# Mutating an antibody Fv against HI_0028

The target was the UPF0250 protein HI_0028 from Pasteurellaceae. The modelled site covered a helix near the N-terminus, the loop and strand after it, and a few residues from later in the chain.

Target sequence: MTIENDYAKLKELMEFPAKMTFKVAGINREGLAQDLIQVVQKYIKGDYIPKEKRSSKGTYNSVSIDIIAENFDQVETLYKELAKVEGVKMVI

Starting Fv: VH: QVQLVQSGAEVKKPGASVKVSCKASGYTFTWNSMHWVRQAPGQGLEWMGRIDSESGGTKYAPRLQDRVTMTRDTSTSTVYMELSSLRSEDTAVYYCARVGNLDSAYWGQGTTVTVSS VL: DVVMTQSPLSLPVTLGQPASISCKSSQSLYFIQMGQLLNWFQQRPGQSPRRLIYEGTNRVSGVPDRFSGSGSGTDFTLKISRVEAEDVGVYYCMQSVELPSTFGQGTRLEIK

Co-folded model of the target and the binder:
């Protein structure tokens, strides 16, 4: 799911508050972006305008969500919780 | 408002140690690491190391790791940098800094350490 | 250690003209979750450094829009579109992708 993340190095490098983009690749289904935003809003309140990009064949969707994290616990929680959303294949 | 306030200038003899303090205010101290950077007269910037304010974990530049020690006191939001076995080459301005990946970086005012016979 | 090489080291510029400073690293500064871990700092005479650009291209809040950063991977550039008298100082790039963090040698900008 999030196999390519290096949490130990990320924790070592991050300073807060941190502007960051979660990039979520998943199946192209109705409501994917909305479901991802609901997860983000549960932990970090804000007005989010997701950026969506479809694969060339339309099978997959990439959703990018910009956030401001206040601590690493928020970052780690969002990686874990976004990966649980139905249809998500990868969270970067 | 974020502030990093450092202790005052020091004059030391070769072989001595110096301990510089950096008091942080205006943000949650334990959320960020504190870095130390020094600048010899007329020279560029040299990264010395960093301390994780929450855990106290440290990472030092390899050139300095046998002589530098960084500590912190979370109750006073203060970090300390101690450099031992001082040499004339250690004469520099020493800065603490909140440096890294984010848009608001803050530096202390600098502490001049002069090492002379 | 990651070596950071700046050019030029001395940059005399006429007021109102553009300036460009190059920074090259011995390895890529890209980290997938954080982007290009390259910072630009300005140190005015007698002052502490201040950050101008983070993540290669992002201007710090309050920094004039005549400053811009570009580049990726190993090649980065700081540009000043119109140099003003207050821009005199030394400019440093710094990588934060690997510890120890390392700086370029500095570029001294002067008004000629």
């Amino acid at each position: 799911m999030t196999i390519e993340n290096d949490y130990a190095k990320l924790k070592e490098l991050m300073e807060f508050p941190a502007k960051m983009t979660f990039k979520v690749a998943g199946i192209n289904r109705e409501g994917l972006a909305q479901d991802l935003i609901q997860v983000v809003q549960k932990y970090i309140k804000g007005d989010y305008i997701p950026k969506e990009k479809r694969s060339s064949k339309g099978t997959y969707n990439s959703v990018s969500i910009d956030i401001i994290a206040e601590n690493f616990d928020q970052v780690e929680t969002l990686y874990k919780e976004l990966a649980k959303v139905e249809g998500v294949k990868m969270v970067i | 408002q974020v502030q990093l306030v450092q202790s005052g200038a020091e004059v030391k003899k070769p072989g001595a140690s110096v301990k510089v303090s950096c008091k942080a205010s205006g943000y949650t101290f334990t959320w960020n690491s504190m870095h130390w950077v020094r600048q010899a007269p007329g020279q560029g910037l040299e990264w010395m190391g960093r301390i994780d304010s929450e855990s106290g974990g440290t990472k030092y530049a390899p050139r300095l790791q046998d002589r530098v020690t960084m500590t912190r006191d979370t109750s006073t939001s203060t970090v300390y940098m101690e450099l031992s076995s001082l040499r004339s080459e250690d004469t520099a301005v020493y800065y603490c800094a909140r440096v890294g990946n984010l848009d608001s970086a803050y530096w202390g005012q600098g502490t001049t350490v002069t090492v002379s016979s | 250690d990651v070596v950071m090489t700046q050019s030029p080291l001395s940059l005399p510029v006429t007021l109102g003209q553009p300036a460009s400073i190059s920074c090259k690293s011995s390895q890529s500064l890209y980290f997938i979750q954080m982007g290009q871990l390259l910072n630009w700092f300005q140190q005015r005479p007698g002052q502490s450094p201040r950050r101008l650009i983070y993540e290669g291209t992002n201007r710090v809040s309050g920094v004039p829009d005549r400053f811009s950063g570009s580049g990726s991977g190993t090649d980065f550039t700081l540009k000043i579109s119109r140099v003003e008298a207050e821009d005199v100082g030394v400019y440093y790039c710094m990588q934060s992708v690997e510890l120890p963090s390392t700086f370029g040698q500095g570029t001294r900008l002067e008004i000629k």

Binder residues are labelled HC (heavy chain) or LC (light chain), and unlabelled residues belong to the target. Numbering runs sequentially along each chain and follows no antibody scheme. Nothing was measured at the bench: every structure and outcome was computed.

## 1. HC S33K

HC S33K likely made the binder far tighter than the starting design. With serine at this CDR-H1 position, the Fv could not be placed reliably on the target. HC Lys33 hydrogen-bonded to the backbone of Lys11 and Met14 and lay against Glu15. A long, positive side chain plausibly suited these backbone carbonyls and their acidic surroundings. This design became the running best.

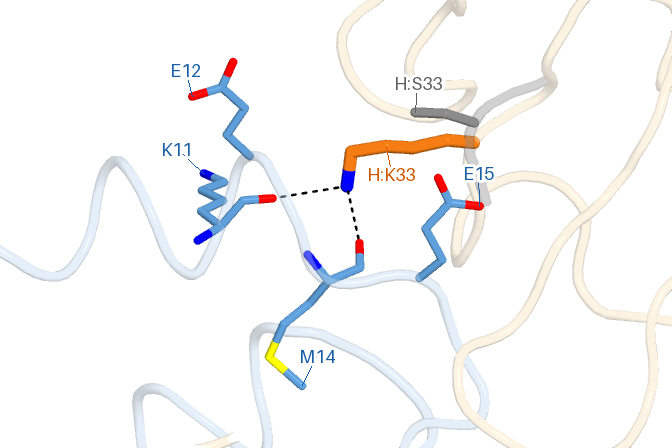
HC S33K, with the old side chain in gray, the new one in orange, and target Lys11, Glu12, Met14 and Glu15 in blue. These views use one predicted model apiece and draw its polar contacts as dashes; the text counts only contacts that most of the models share.

## 2. HC K33D

The predicted affinity of the HC K33D variant came out far behind the running best. Where lysine had engaged Lys11, Met14 and Glu15, aspartate left no dependable binding arrangement. Its short, negative side chain cannot donate hydrogen bonds to carbonyls and was probably repelled by Glu12 and Glu15. Lysine stayed.

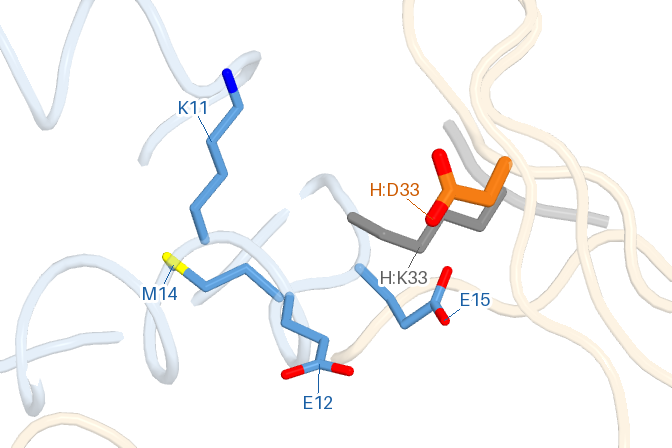
HC K33D beside target Lys11, Glu12, Met14 and Glu15.

## 3. LC M34L

Within CDR-L1, the LC M34L mutation increased predicted affinity. Methionine had rested against Leu10, Leu13 and Met14; leucine kept those contacts and added Met20. Its branched, less flexible side chain may have fitted this hydrophobic patch more snugly. The mutation was carried forward.

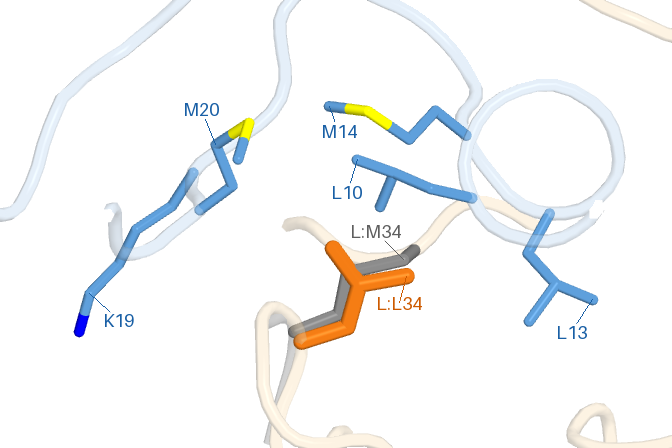
LC M34L with target Leu10, Leu13, Met14 and Met20.

## 4. LC Q33W

With LC Q33W engineered in, the target was predicted to find the binder a much looser partner. The CDR-L1 glutamine had contacted Leu10, Met20 and Ile92, hydrogen-bonded to Tyr79, and paired backbone to backbone with Thr21. Tryptophan kept most of this, reached Asp6 and Tyr7, and bonded to the Ile92 backbone, but lost Tyr79. LC Ile32 also left Lys23 and LC Leu34 left Met20, suggesting that the bulky ring disturbed the loop. Glutamine was retained.

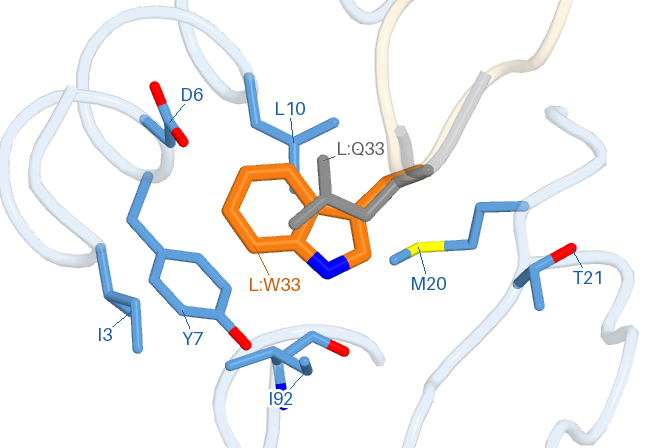
LC Q33W among target Asp6, Tyr7, Leu10, Met20, Thr21 and Ile92.

## 5. HC G100T

HC G100T likely made the binder far tighter than the running best. The CDR-H3 glycine had only grazed Glu15, whereas threonine sat against Phe16 and Pro17. Elsewhere, HC Arg50 gained a hydrogen bond to the Glu12 backbone, HC Asn101 paired its backbone with that of Lys19, and HC Leu102 met Ile68. A small, β-branched residue may have both filled a gap and steadied the loop. The mutation joined the running best.

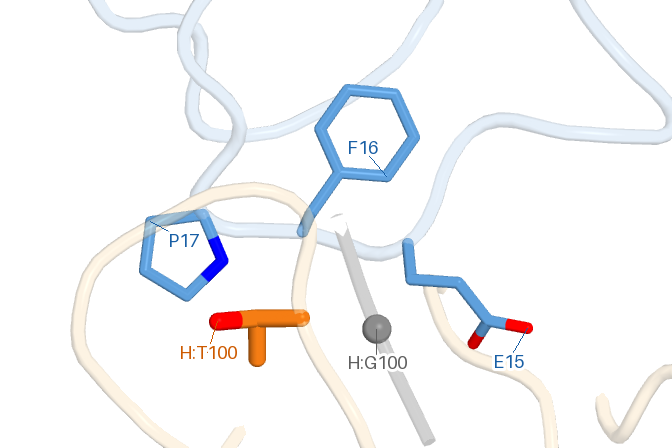
HC G100T next to target Glu15, Phe16 and Pro17.

## 6. HC W31G

Set against the running best, HC W31G came out about even in predicted affinity. The CDR-H1 tryptophan had leaned on Asn71, while glycine merely brushed Phe16. Since removing the whole ring changed so little, the Asn71 contact seemed dispensable. The mutation was not adopted.

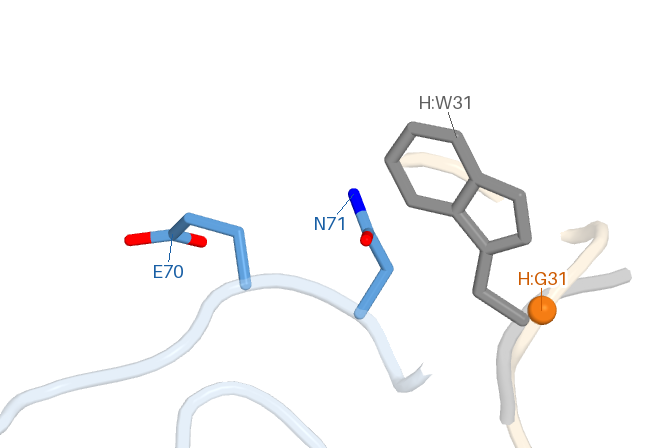
HC W31G near target Glu70 and Asn71.

## 7. HC N101R

Within CDR-H3, HC N101R sharply decreased computed affinity. Asparagine had made main-chain hydrogen bonds with Glu15 and Lys19, bonded its side chain to the Glu15 backbone, and touched Ala18. Arginine kept Ala18 but exchanged those bonds for a main-chain bond with Pro17. The bonds from HC Arg50 to Glu12 and LC Gln33 to Thr21 also disappeared, so the long, charged side chain may have shifted the wider interface. Asparagine stayed.

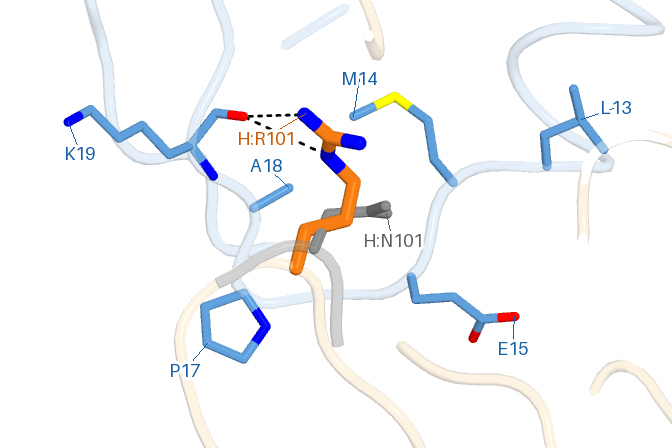
HC N101R alongside target Glu15, Pro17, Ala18 and Lys19.

## 8. HC K33F

Engineering in HC K33F gave the target a looser predicted partner. Phenylalanine lay against Glu12 and Glu15 but could not reproduce lysine's hydrogen bonds to the Lys11 and Met14 backbone. Together with serine and aspartate, this suggested that packing helped here, but a long, positive donor helped more. Lysine was kept.

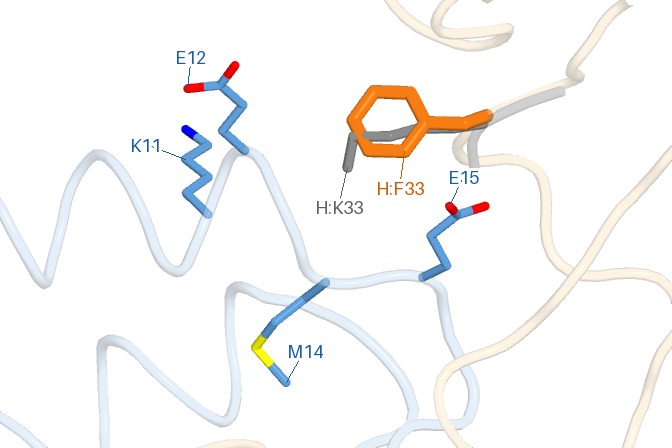
HC K33F with target Lys11, Glu12, Met14 and Glu15.

## 9. HC T100Q

HC T100Q likely made the binder far looser than the running best. Glutamine held on to Pro17 but gave up threonine's contact with Phe16, and HC Arg50 lost its bond to the Glu12 backbone. A longer, flexible polar side chain probably fitted this nonpolar spot less well. Threonine remained.

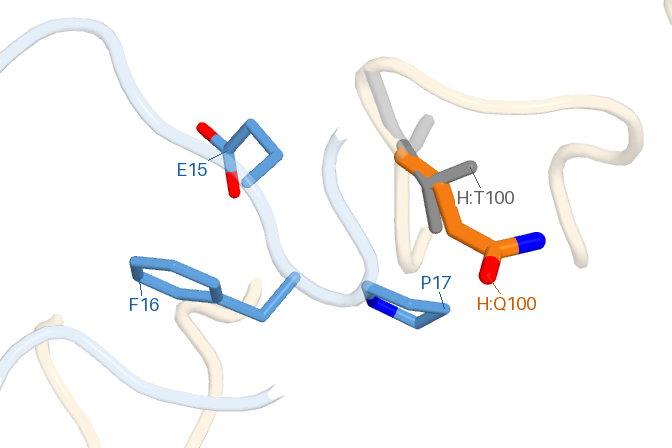
HC T100Q beside target Glu15, Phe16 and Pro17.

## 10. HC N101Q

The modelled affinity of HC N101Q came out behind the running best. Glutamine preserved asparagine's interactions with Glu15, Ala18 and Lys19, added hydrogen bonds to the backbone of Leu13 and Pro17, and packed against Met14 and Glu15. These richer contacts did not explain the decline. The design was set aside.

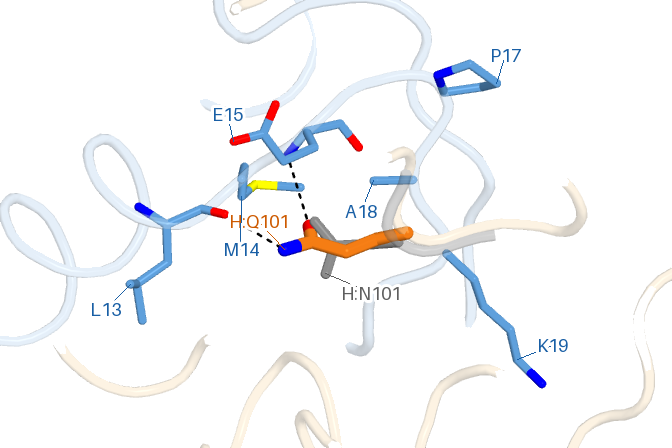
HC N101Q among target Leu13, Met14, Glu15, Pro17, Ala18 and Lys19.

## 11. HC H35Y

Within CDR-H1, HC H35Y greatly decreased predicted affinity. Histidine had both packed against Glu15 and hydrogen-bonded to it, whereas tyrosine hardly met it. The larger ring probably could not position its hydroxyl for the same bond. New Glu15 contacts from HC Lys33 and HC Thr100 did not compensate, and histidine stayed.

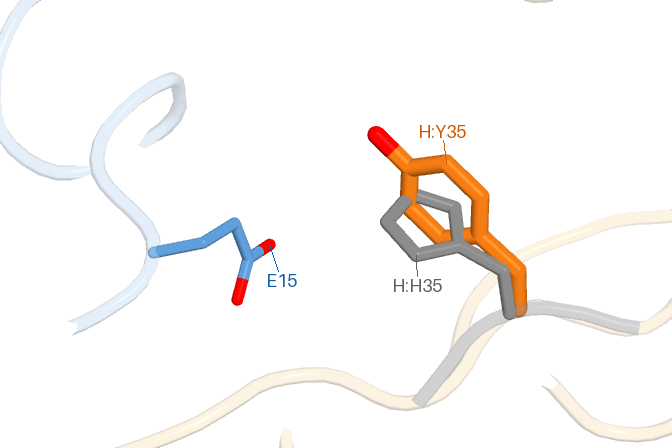
HC H35Y next to target Glu15.

## 12. LC S96F

With LC S96F built into CDR-L3, the target was expected to find the binder a looser partner. Serine and phenylalanine both only skimmed Leu13. Elsewhere, LC Leu34 contacted Leu13 and the LC Val97 backbone bonded to Lys9, while HC Arg50 lost its Glu12 bond. The local contacts offered no clear cause. Serine was retained.

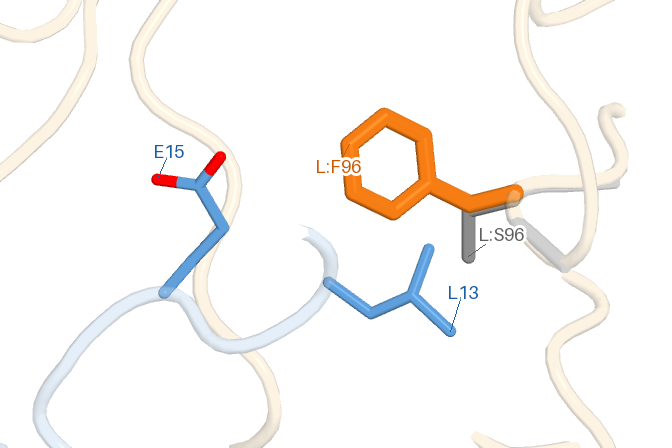
LC S96F near target Leu13 and Glu15.

## 13. LC Q33S

LC Q33S likely made the binder looser than the running best. Serine kept the backbone pairing with Thr21 but lost glutamine's bond to Tyr79 and its packing with Leu10, Met20 and Ile92. LC Leu34 also parted from Met20. Serine appeared too short to span this pocket, so glutamine stayed.

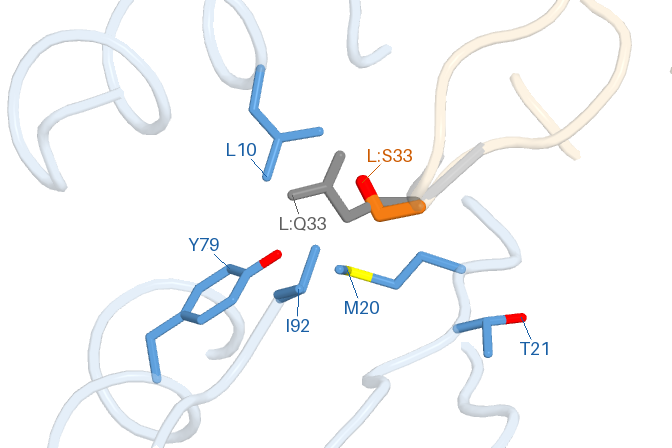
LC Q33S with target Leu10, Met20, Thr21, Tyr79 and Ile92.

## 14. LC Q33L

In computed affinity, LC Q33L came out far behind the running best. Leucine retained Leu10, Ile92 and the Thr21 pairing and reached Asp6, but lost Met20 and Tyr79. LC Phe31 slipped off Leu13, and LC Ile32 off Ile92. Every replacement here had lost the Tyr79 bond, and the hydrophobic ones fared worst, suggesting that this pocket needed a polar tip as well as length. The mutation was dropped.

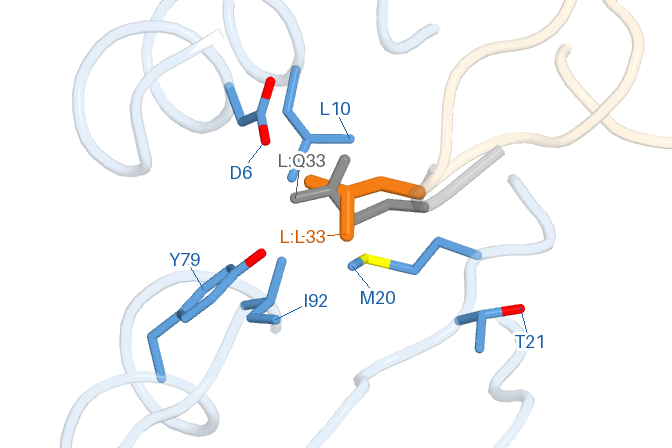
LC Q33L among target Asp6, Leu10, Met20, Thr21, Tyr79 and Ile92.

## 15. HC R50D

Within CDR-H2, HC R50D decreased predicted affinity. Arginine had bonded to the Glu12 backbone, while aspartate made no lasting contact. HC Lys33 switched its backbone partners from Lys11 and Met14 to Glu12. Reversing the charge near Glu12 and Glu15 probably unsettled this polar network. Arginine was kept.

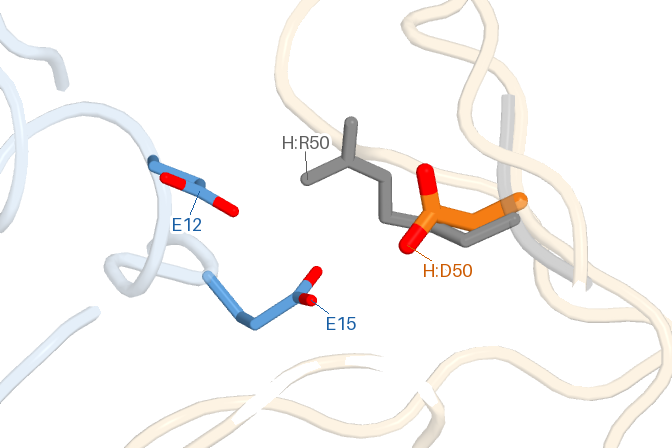
HC R50D beside target Glu12 and Glu15.

## 16. LC L34Y

Engineering in LC L34Y left the target with a much looser partner in the prediction. In the running best, leucine touched Leu10, Met14 and Met20; tyrosine touched only Leu13 and Met14. Among other shifts, HC Lys33 lost its packing with Glu15, and HC Arg50 traded its Glu12 backbone bond for a salt bridge. The ring seemed too large or too polar for a patch that had accepted methionine and leucine. Leucine remained.

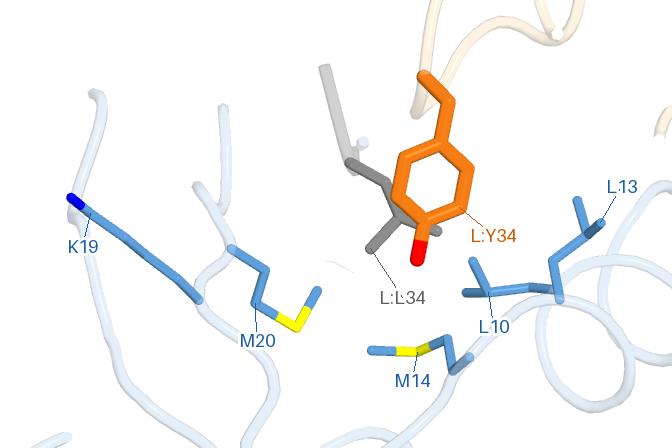
LC L34Y with target Leu10, Leu13, Met14 and Met20.

## 17. HC T100Y

HC T100Y likely made the binder far looser than the running best. Tyrosine abandoned threonine's partners, Phe16 and Pro17, for Leu13 and Glu15. HC Arg50 gained a salt bridge with Glu12, but HC Lys33 lost Met14 and Glu15, and HC His35 lost its Glu15 hydrogen bond. The ring apparently could not fit without displacing the CDR-H1 contacts. Threonine stayed.

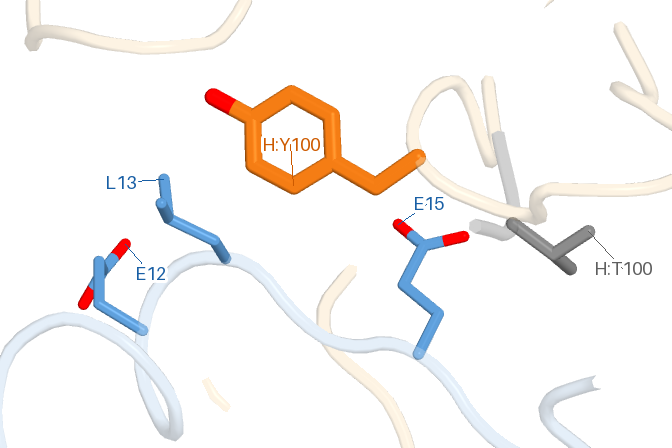
HC T100Y, with the old binder laid onto the new pose, near target Glu12, Leu13 and Glu15.

## The best design

The best design overall was design 5, which combined HC S33K/G100T with LC M34L. It had a confidently modelled interface and was predicted to bind far more tightly than the start.

Final Fv: VH: QVQLVQSGAEVKKPGASVKVSCKASGYTFTWNKMHWVRQAPGQGLEWMGRIDSESGGTKYAPRLQDRVTMTRDTSTSTVYMELSSLRSEDTAVYYCARVTNLDSAYWGQGTTVTVSS VL: DVVMTQSPLSLPVTLGQPASISCKSSQSLYFIQLGQLLNWFQQRPGQSPRRLIYEGTNRVSGVPDRFSGSGSGTDFTLKISRVEAEDVGVYYCMQSVELPSTFGQGTRLEIK

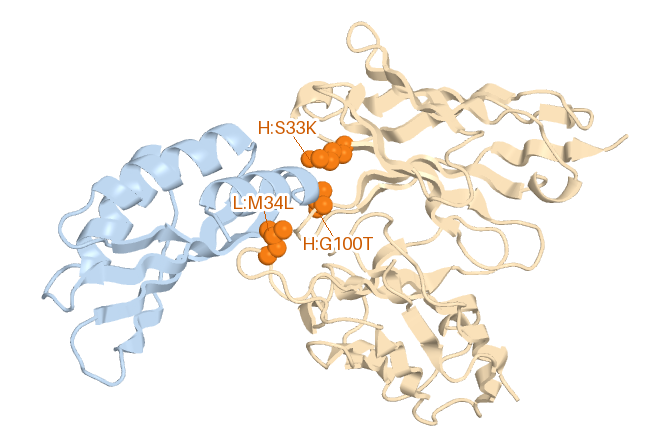
The whole final complex, with the target in pale blue, the binder in pale orange, and the side chains that differ from the start as orange spheres.

## What the predictions favored

Around target residues Lys11 to Glu15, the predictions favored hydrogen-bond donors and positive charge: lysine at HC 33 and arginine at HC 50 for the backbone carbonyls, and histidine at HC 35 for Glu15. Along Glu15 to Lys19, they favored compact CDR-H3 residues, with threonine at HC 100 against Phe16 and Pro17, and asparagine at HC 101 following the target backbone.

The hydrophobic patch around Leu10, Met14 and Met20 was best served by leucine at LC 34, beside a glutamine at LC 33 that both packed and bonded to Tyr79. Salt bridges from HC Lys59 to Glu12, LC Glu55 to Lys19 and LC Glu98 to Lys9 were also modelled, though their value went untested. HC 31 did not appear to need its ring.

The predictions argued against aspartate at HC 33 or 50, longer side chains at HC 100 or 101, and short or hydrophobic replacements at LC 33. Every aromatic substitution tried, at HC 33, 35 and 100 and LC 33, 34 and 96, lowered predicted affinity, even when it brought new contacts.